Client: The site features an aspartate at the tip of a helix, just before a loop. The target is a histidine biosynthesis protein from Rhodanobacteraceae: MSVDLRGLNARQLRDLISNAQKRQMELAEENVKQVRERCLKLISDEGLTFDQVFGQGRPKKPAANGDAGSNKKAVAPKYRNPANPLQTWAGRGKRPKWFSDALADGITEAQMYLG

My starting antibody Fv is: VH: QVQLQQSGTELMRPGASVKISCKAFGYNFTSHAINWMKQRPGQGLDWIGYIMPRLSSSTNNRKFKGKATLTVDRSSSTAYMELSSLTSEDSAVYYCARTSEEDYGLHYWGQGTLVTVSA VL: DIVLTQSPTYLAVSLGQRATISCRASESVTFKGNSYLHWYQQKPGQPPKLLIYRASNLASGIPARFSGSGSRTDFTLTINPVETDDVATYYCQQNVQVPYTFGSGTKLEIK

Structure prediction before any mutation:
Amino acid sequence: MSVDLRGLNARQLRDLISNAQKRQMELAEENVKQVRERCLKLISDEGLTFDQVFGQGRPKKPAANGDAGSNKKAVAPKYRNPANPLQTWAGRGKRPKWFSDALADGITEAQMYLG
Amino acid sequence: QVQLQQSGTELMRPGASVKISCKAFGYNFTSHAINWMKQRPGQGLDWIGYIMPRLSSSTNNRKFKGKATLTVDRSSSTAYMELSSLTSEDSAVYYCARTSEEDYGLHYWGQGTLVTVSA
Amino acid sequence: DIVLTQSPTYLAVSLGQRATISCRASESVTFKGNSYLHWYQQKPGQPPKLLIYRASNLASGIPARFSGSGSRTDFTLTINPVETDDVATYYCQQNVQVPYTFGSGTKLEIK
């Protein structure tokens, strides 16, 4: 018993309840975060990417014509995600969400550039 | 209105660890990296690193490898910096700060947290 | 690491005159035409305050008597005219690459 309720008025009780609920949510989020970090580490240790394991609802389709678009894999990446080094972008076409997110977070384009 | 509020002064002994908080108000906490800086008395600023709350991903200055650990708690909109194995060289004011998408400068700063390490 | 060298370390300027502070980078801080070099003002007991972002852009709420110029490795902060409220230490800072670095500072005083 570490909290004495008898000296608190109604406002103080409401504040205590609110803070306790907030702390309970913090502890739950910390557990989710730890599990997420373990999952990300496992994915990285296996040489995979987050998108390969979880996807965004659009699995990679096999080549339709038997002449797989093999030549398109020759483009060297220009940018790398600072939060996940397995994610890269050639600098062409639609900007990846991770690239736009990094810019919004205050990470400069220069920091993501590979040369 | 965007505001960063830091935890109070810490009086510490050598060899201990301390955890400094930086609570964010007035914006979506997951949408901006939190940067940490060190300023020793009468000296300039050292960048410690930043943490991106969206993915709990941090990037640290090599100077602070093994010294500073950056974490976040998204549910409380709070960033943390833990300093380990404290020495007198760790006595400083520590700041958290956030950039803006348009500025890329550090527009919003916490008030600073004084850490004093004495034998 | 990119070293930012500020000059002078100490600057005394008469009220109403122009103050000029230099920041030189050991490597270019310009990427695709954008200079990631920022200027801050710091008064004792306070956090730094952003004055100029990306070399030449005035931050919100900062008086027009502050201006910045330069590119690549050579940058200048100009205060004209200098007022009593400008007594402070000024820092340049780059974030074109990690680690972010600050200049060593220039302390401005009124003669």
């Amino acid at each position: 018993m570490s909290v004495d309720l008898r000296g608190l008025n109604a406002r103080q009780l409401r504040d205590l309840i609110s803070n306790a609920q907030k702390r309970q949510m913090e502890l739950a989020e910390e557990n989710v975060k730890q599990v997420r970090e373990r999952c990300l580490k496992l994915i990285s240790d296996e040489g995979l990417t987050f998108d390969q394991v979880f996807g965004q609802g659009r699995p990679k389709k096999p080549a339709a014509n038997g002449d797989a678009g093999s030549n398109k894999k020759a483009v060297a990446p220009k940018y790398r995600n600072p939060a996940n080094p397995l994610q890269t972008w050639a600098g062409r076409g639609k900007r990846p969400k991770w690239f736009s997110d990094a810019l919004a977070d205050g990470i400069t384009e220069a920091q993501m550039y590979l040369g | 209105q965007v505001q960063l509020q830091q935890s109070g002064t810490e009086l510490m002994r050598p060899g201990a660890s301390v955890k400094i908080s930086c609570k964010a108000f007035g914006y979506n906490f997951t949408s901006h990296a939190i940067n940490w800086m060190k300023q020793r008395p009468g000296q300039g600023l050292d960048w410690i690193g930043y943490i991106m709350p969206r993915l709990s991903s941090s990037t640290n200055n090599r100077k602070f490898k093994g010294k500073a650990t950056l974490t976040v708690d998204r549910s409380s909109s709070t960033a943390y910096m833990e300093l380990s194995s404290l020495t007198s060289e760790d006595s400083a004011v520590y700041y958290c700060a956030r950039t803006s998408e348009e500025d890329y400068g550090l527009h919003y700063w916490g008030q600073g947290t004084l850490v004093t390490v004495s034998a | 690491d990119i070293v930012l060298t500020q000059s002078p370390t100490y600057l005394a300027v008469s009220l109403g005159q122009r103050a000029t502070i230099s920041c030189r980078a050991s490597e270019s801080v310009t990427f695709k035409g954008n200079s990631y070099l920022h200027w801050y003002q710091q008064k004792p007991g306070q956090p730094p305050k952003l004055l100029i972002y990306r070399a030449s852009n005035l931050a919100s709420g900062i008086p027009a008597r502050f201006s910045g110029s330069g590119s690549r490795t050579d940058f200048t902060l100009t205060i004209n005219p200098v007022e009593t409220d400008d007594v402070a230490t000024y820092y340049c800072q780059q974030n074109v690459q990690v680690p972010y670095t600050f200049g060593s500072g220039t302390k401005l005083e009124i003669k």

Consultant: That is Asp105, numbering sequentially along each chain, as we also will for VH and VL. Every structure and outcome here is computed, with nothing measured.

Client: VH Arg54, in CDR-H2, salt-bridges to target Asp105 and rests against Asp101, near the like-charged Lys97. What about Arg54Tyr?

Consultant: It ranks lower, with no reliable placement on the target. Those aspartates probably favor a positive partner.

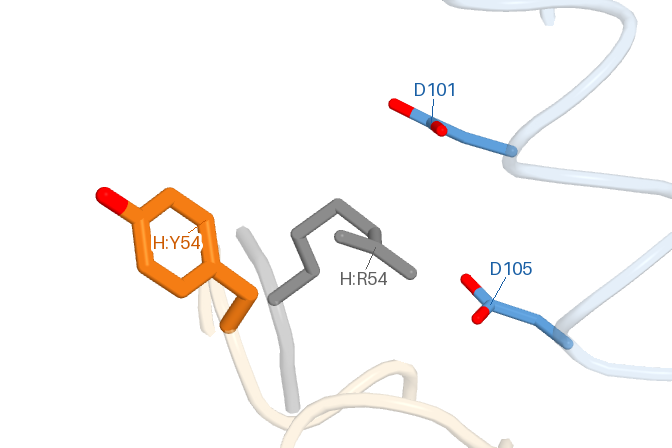
VH Arg54Tyr overlaid on the earlier pose near Asp101 and Asp105, with old side chains gray, new ones orange and target residues blue. Dashes in these pictures mark polar contacts in a single prediction; the text follows the consensus of the predictions, so the two can differ.

Client: Take VH Arg54Lys, VH Glu101Phe and VL Phe31Arg. Glu101 touches target Ala104; Phe31 covers Glu109, Ala110 and Tyr113.

Consultant: This is expected to be a weaker binder, and its position is uncertain. Keeping the charge at 54 is not enough in this combination.

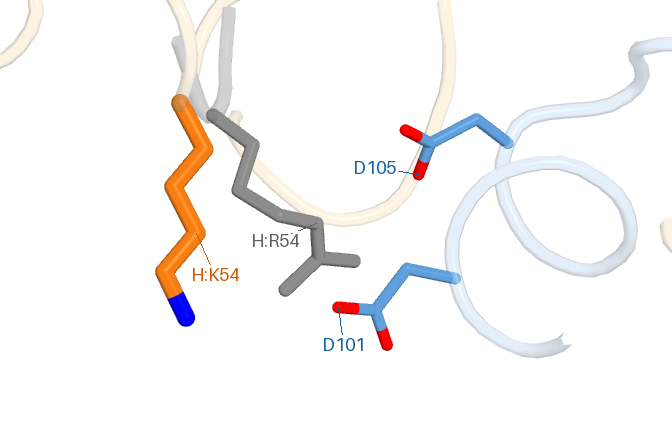
VH Arg54Lys overlaid near target Asp101 and Asp105.

Client: And VL Asn95Ile with Tyr100Thr, in CDR-L3? Asn95 makes backbone hydrogen bonds with target Thr108 and Gln111; Tyr100 leans on Gln111 and hydrogen-bonds to it.

Consultant: The pair ranks worse, without a dependable pose. Threonine likely cannot reach as far as tyrosine, though isoleucine may contribute too.

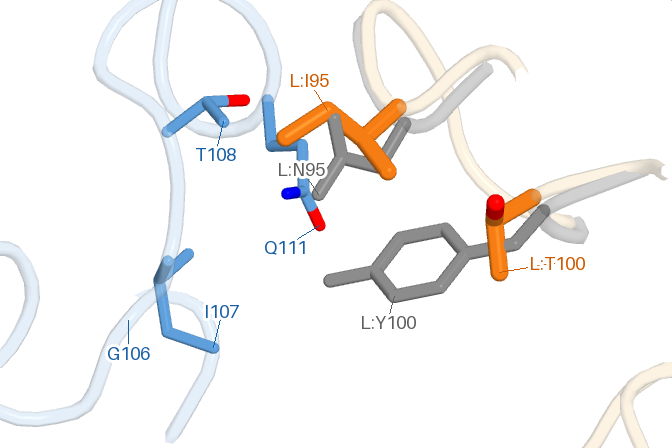
VL Asn95Ile and Tyr100Thr overlaid near target Thr108 and Gln111.

Client: What of VH Ala33Pro with Ser57Asn? Ala33 hydrogen-bonds to target Asp105, backbone to backbone, and Ser57 touches Ala83.

Consultant: Together they are expected to hurt, and the docking is unclear. Proline lacks a backbone NH, which could break that bond.

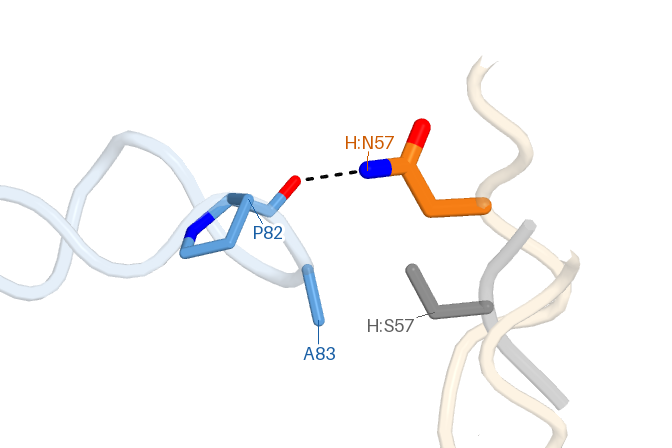
VH Ser57Asn beside target Pro82 and Ala83.

Client: Suppose we pair VH Thr30Glu, where threonine grazes target Asp105, with VL Phe31Ala, at the ring covering Glu109, Ala110 and Tyr113.

Consultant: That ranks lower, with no trustworthy pose. Repulsion from Asp105 and the missing ring are both plausible causes.

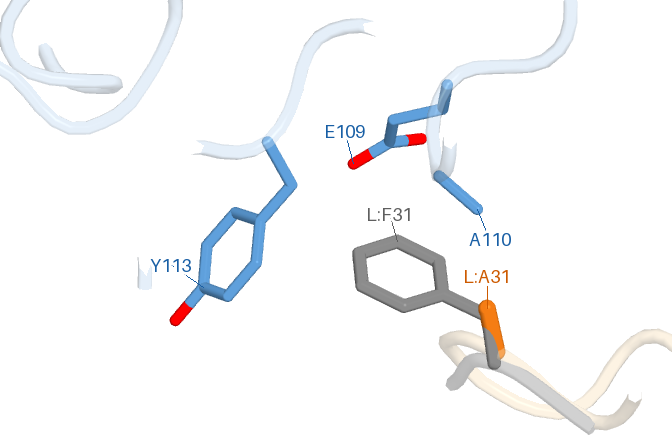
VL Phe31Ala overlaid near target Glu109, Ala110 and Tyr113.

Client: VH His32, in CDR-H1, only brushes target Ala104 and Asp105. How does His32Asn fare?

Consultant: It ranks about the same and is not kept. Asparagine hydrogen-bonds to the Ala104 backbone, but VH Met52 loses contact with Ile107, perhaps offsetting that.

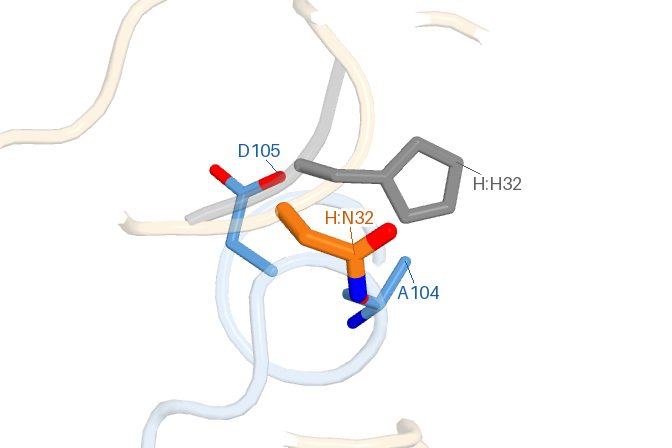
VH His32Asn beside target Ala104 and Asp105.

Client: Consider VH Tyr50Phe, VH Ser56Gly and VL Tyr36Leu. Tyr50 lies against target Ile107, Tyr36 against Thr108, and Ser56 has no consistent partner.

Consultant: We expect a weaker binder, with no settled orientation. The tyrosines may help cradle that target loop, but none of these mutations is isolated.

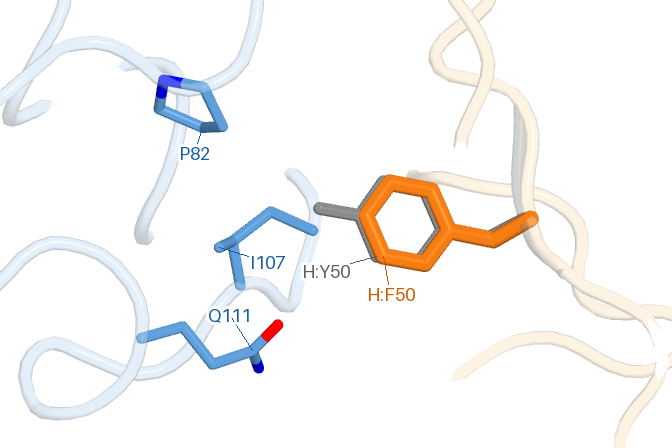
VH Tyr50Phe overlaid near target Pro82, Ile107 and Gln111.

Client: How about VH Ser57Tyr, VH Glu101Met and VL Phe31Lys, at the contacts with target Ala83, Ala104 and the Glu109, Ala110 and Tyr113 patch, respectively?

Consultant: The variant ranks worse and cannot be placed reliably. Tyrosine might crowd Ala83, or lysine might cover the patch poorly.

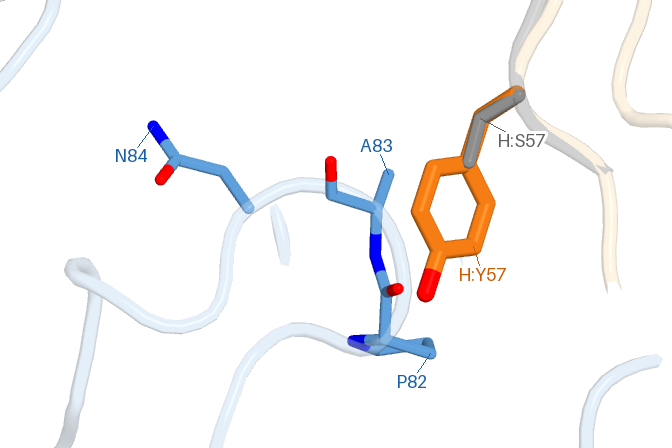
VH Ser57Tyr overlaid near target Pro82, Ala83 and Asn84.

Client: Now combine VH Arg54Tyr, at the Asp105 salt bridge, VH Ser56Met, which replaces a serine without steady contacts, and VL Phe31Met, over that same patch.

Consultant: It ranks lower, again with a doubtful pose. Arg54Tyr ranks lower by itself, so it could account for this. The starting sequence remains the best design so far.

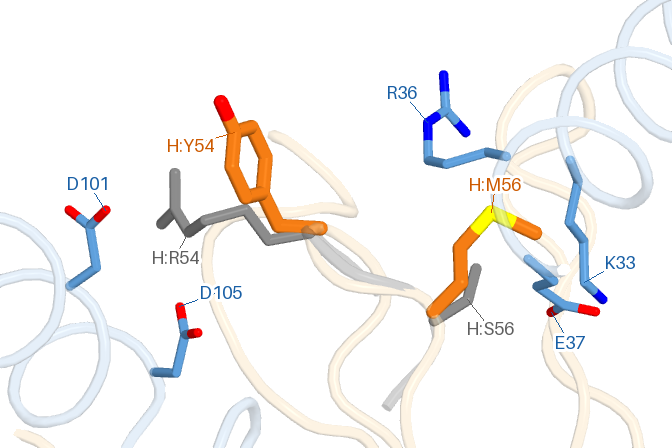
VH Arg54Tyr and Ser56Met overlaid, with target Lys33, Arg36, Glu37, Asp101 and Asp105.

Client: What about VH Ala33Gly, at the backbone bond to target Asp105, with Tyr104Phe in CDR-H3? Tyr104 lies across Gly106, Ile107 and Thr108.

Consultant: This ranks higher and becomes the best design so far. Gly33 keeps its bond and adds further backbone hydrogen bonding to Asp105, while Phe104 also reaches Leu103. VH His32 now hydrogen-bonds to the Ala104 backbone, and VH Met52 touches Asp105. Trimming both side chains may allow closer seating, though the credit cannot be divided.

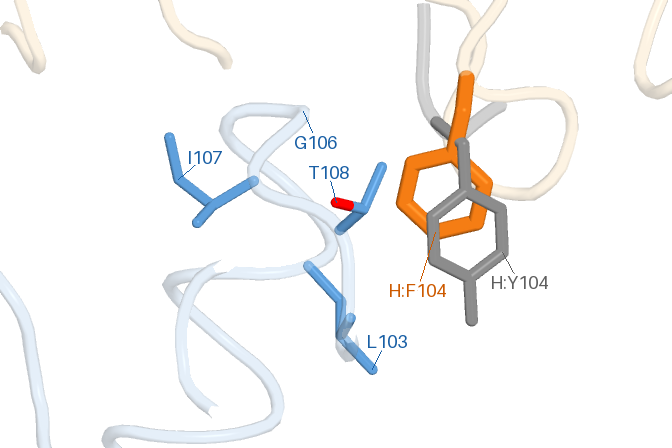
VH Tyr104Phe against target Leu103, Gly106, Ile107 and Thr108.

Client: On that design, take VH Ser31Arg, VL Gln97Asn and VL Tyr100Gly. Ser31 skims target Ala104 and Asp105, Gln97 skims Gln111, and Tyr100 both rests on and hydrogen-bonds to Gln111.

Consultant: It ranks far worse, with no credible pose. Losing Tyr100 is my main suspect, since glycine offers Gln111 no side chain, but the other mutations could matter.

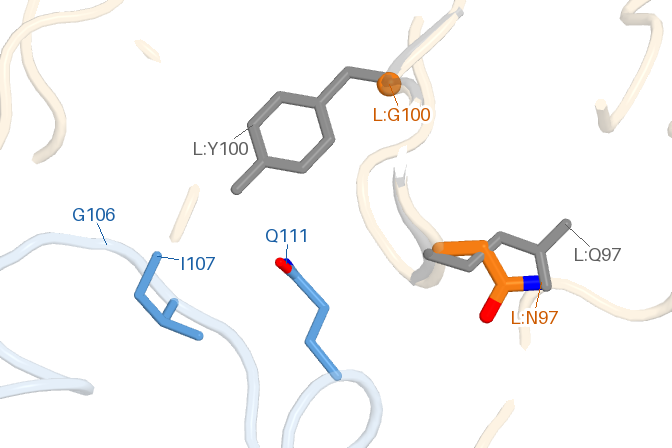
VL Tyr100Gly and Gln97Asn overlaid near target Gly106, Ile107 and Gln111.

Client: And VH Glu101Gly alone? That CDR-H3 glutamate now hardly reaches target Ala104.

Consultant: It is expected to help, and is carried forward. Glycine merely grazes Leu103, but neighboring VH Glu102 gains a salt bridge with target Arg95 and contact with Leu103, while VL Lys32 loses its salt bridge to Glu109. Added flexibility probably lets the loop bring Glu102 into position.

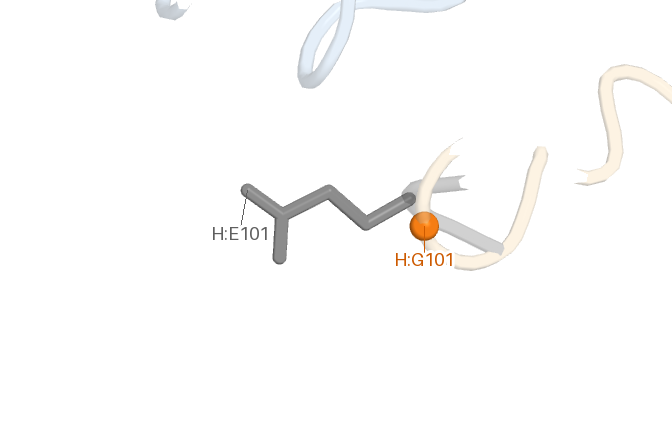
VH Glu101Gly, with the old binder overlaid on the new pose.

Client: What happens with VH Ser31Lys, Gly33Ala and Met52Arg? Ser31 skims target Ala104 and Asp105, Gly33 bonds to Asp105 through its backbone, and Met52 touches Ala83, Asp105 and Ile107.

Consultant: That is expected to be a stronger binder, and becomes the best design so far. Arg52 salt-bridges to Asp105 and lies against Ala102 and Ile107. Ala33 retains backbone hydrogen bonding to Asp105 and nestles against it, while Lys31 stays peripheral. The apparent costs are that VH Phe104 leaves Ile107 and VH Arg54 again nears Lys97. Arg52 is the likeliest contributor, pairing a charged tip with a stem that can pack, but it is not isolated.

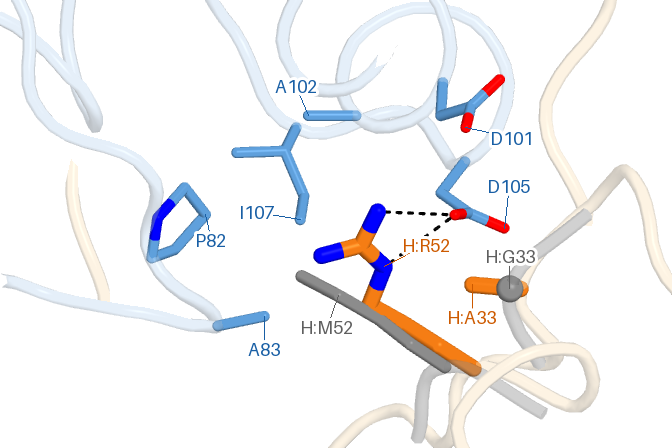
VH Met52Arg and Gly33Ala among target residues including Ala102, Asp105 and Ile107.

Client: What about VH Lys31Ser, given that the lysine only brushes target Ala104 and Asp105?

Consultant: The ranking is essentially unchanged, so lysine stays. Serine makes the same faint contacts, suggesting the preceding gain comes from positions 33 and 52.

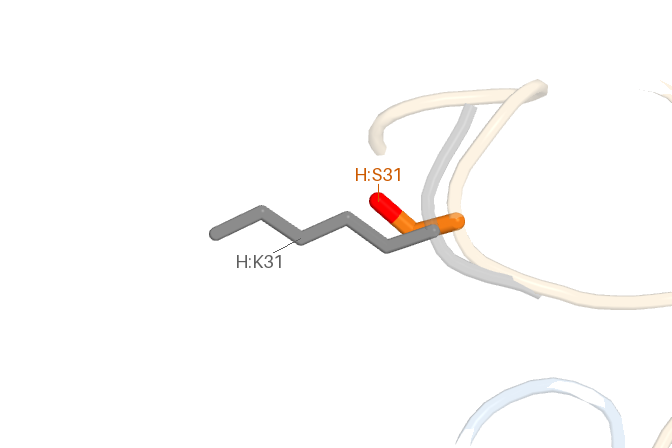
Close-up of VH Lys31Ser.

Client: Which design is best overall?

Consultant: The one with VH Ser31Lys, Met52Arg, Glu101Gly and Tyr104Phe. It ranks far higher than the start, with moderate confidence in its predicted interface: VH: QVQLQQSGTELMRPGASVKISCKAFGYNFTKHAINWMKQRPGQGLDWIGYIRPRLSSSTNNRKFKGKATLTVDRSSSTAYMELSSLTSEDSAVYYCARTSGEDFGLHYWGQGTLVTVSA VL: DIVLTQSPTYLAVSLGQRATISCRASESVTFKGNSYLHWYQQKPGQPPKLLIYRASNLASGIPARFSGSGSRTDFTLTINPVETDDVATYYCQQNVQVPYTFGSGTKLEIK

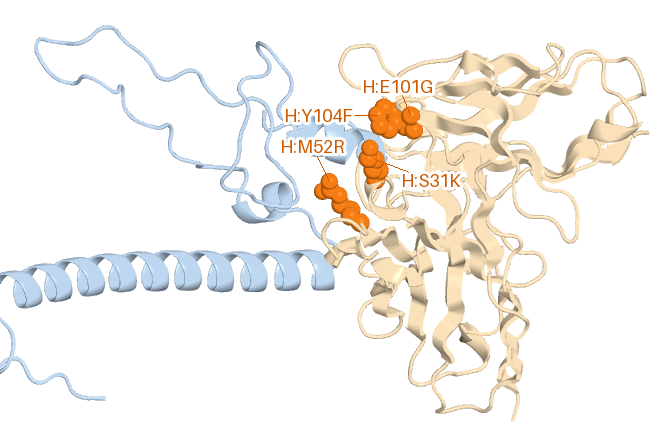
The whole complex, with the target pale blue, the binder pale orange and side chains differing from the start as orange spheres.

Client: So what does this target want?

Consultant: The predictions favor positive charge facing its aspartates: VH Arg52 at Asp105 and VH Arg54, now at Asp101. They favor a small VH residue 33 with its backbone free to bond, and a flexible VH Gly101 beside the acidic Glu102, which meets target Arg95.

Aromatics cover the stretch from target Leu103 to Tyr113: VH Tyr50 and Phe104, and VL Phe31, Tyr36 and Tyr100. VL Asn95 and Tyr100 supply hydrogen bonds around Gln111. VH framework residues Arg62 and Lys65 also meet target Glu46, though no variant probes them.

The predictions argue against tyrosine at VH 54. More tentatively, because those mutations come in groups, they disfavor proline at VH 33 and giving up the rings at VL 31 and 100.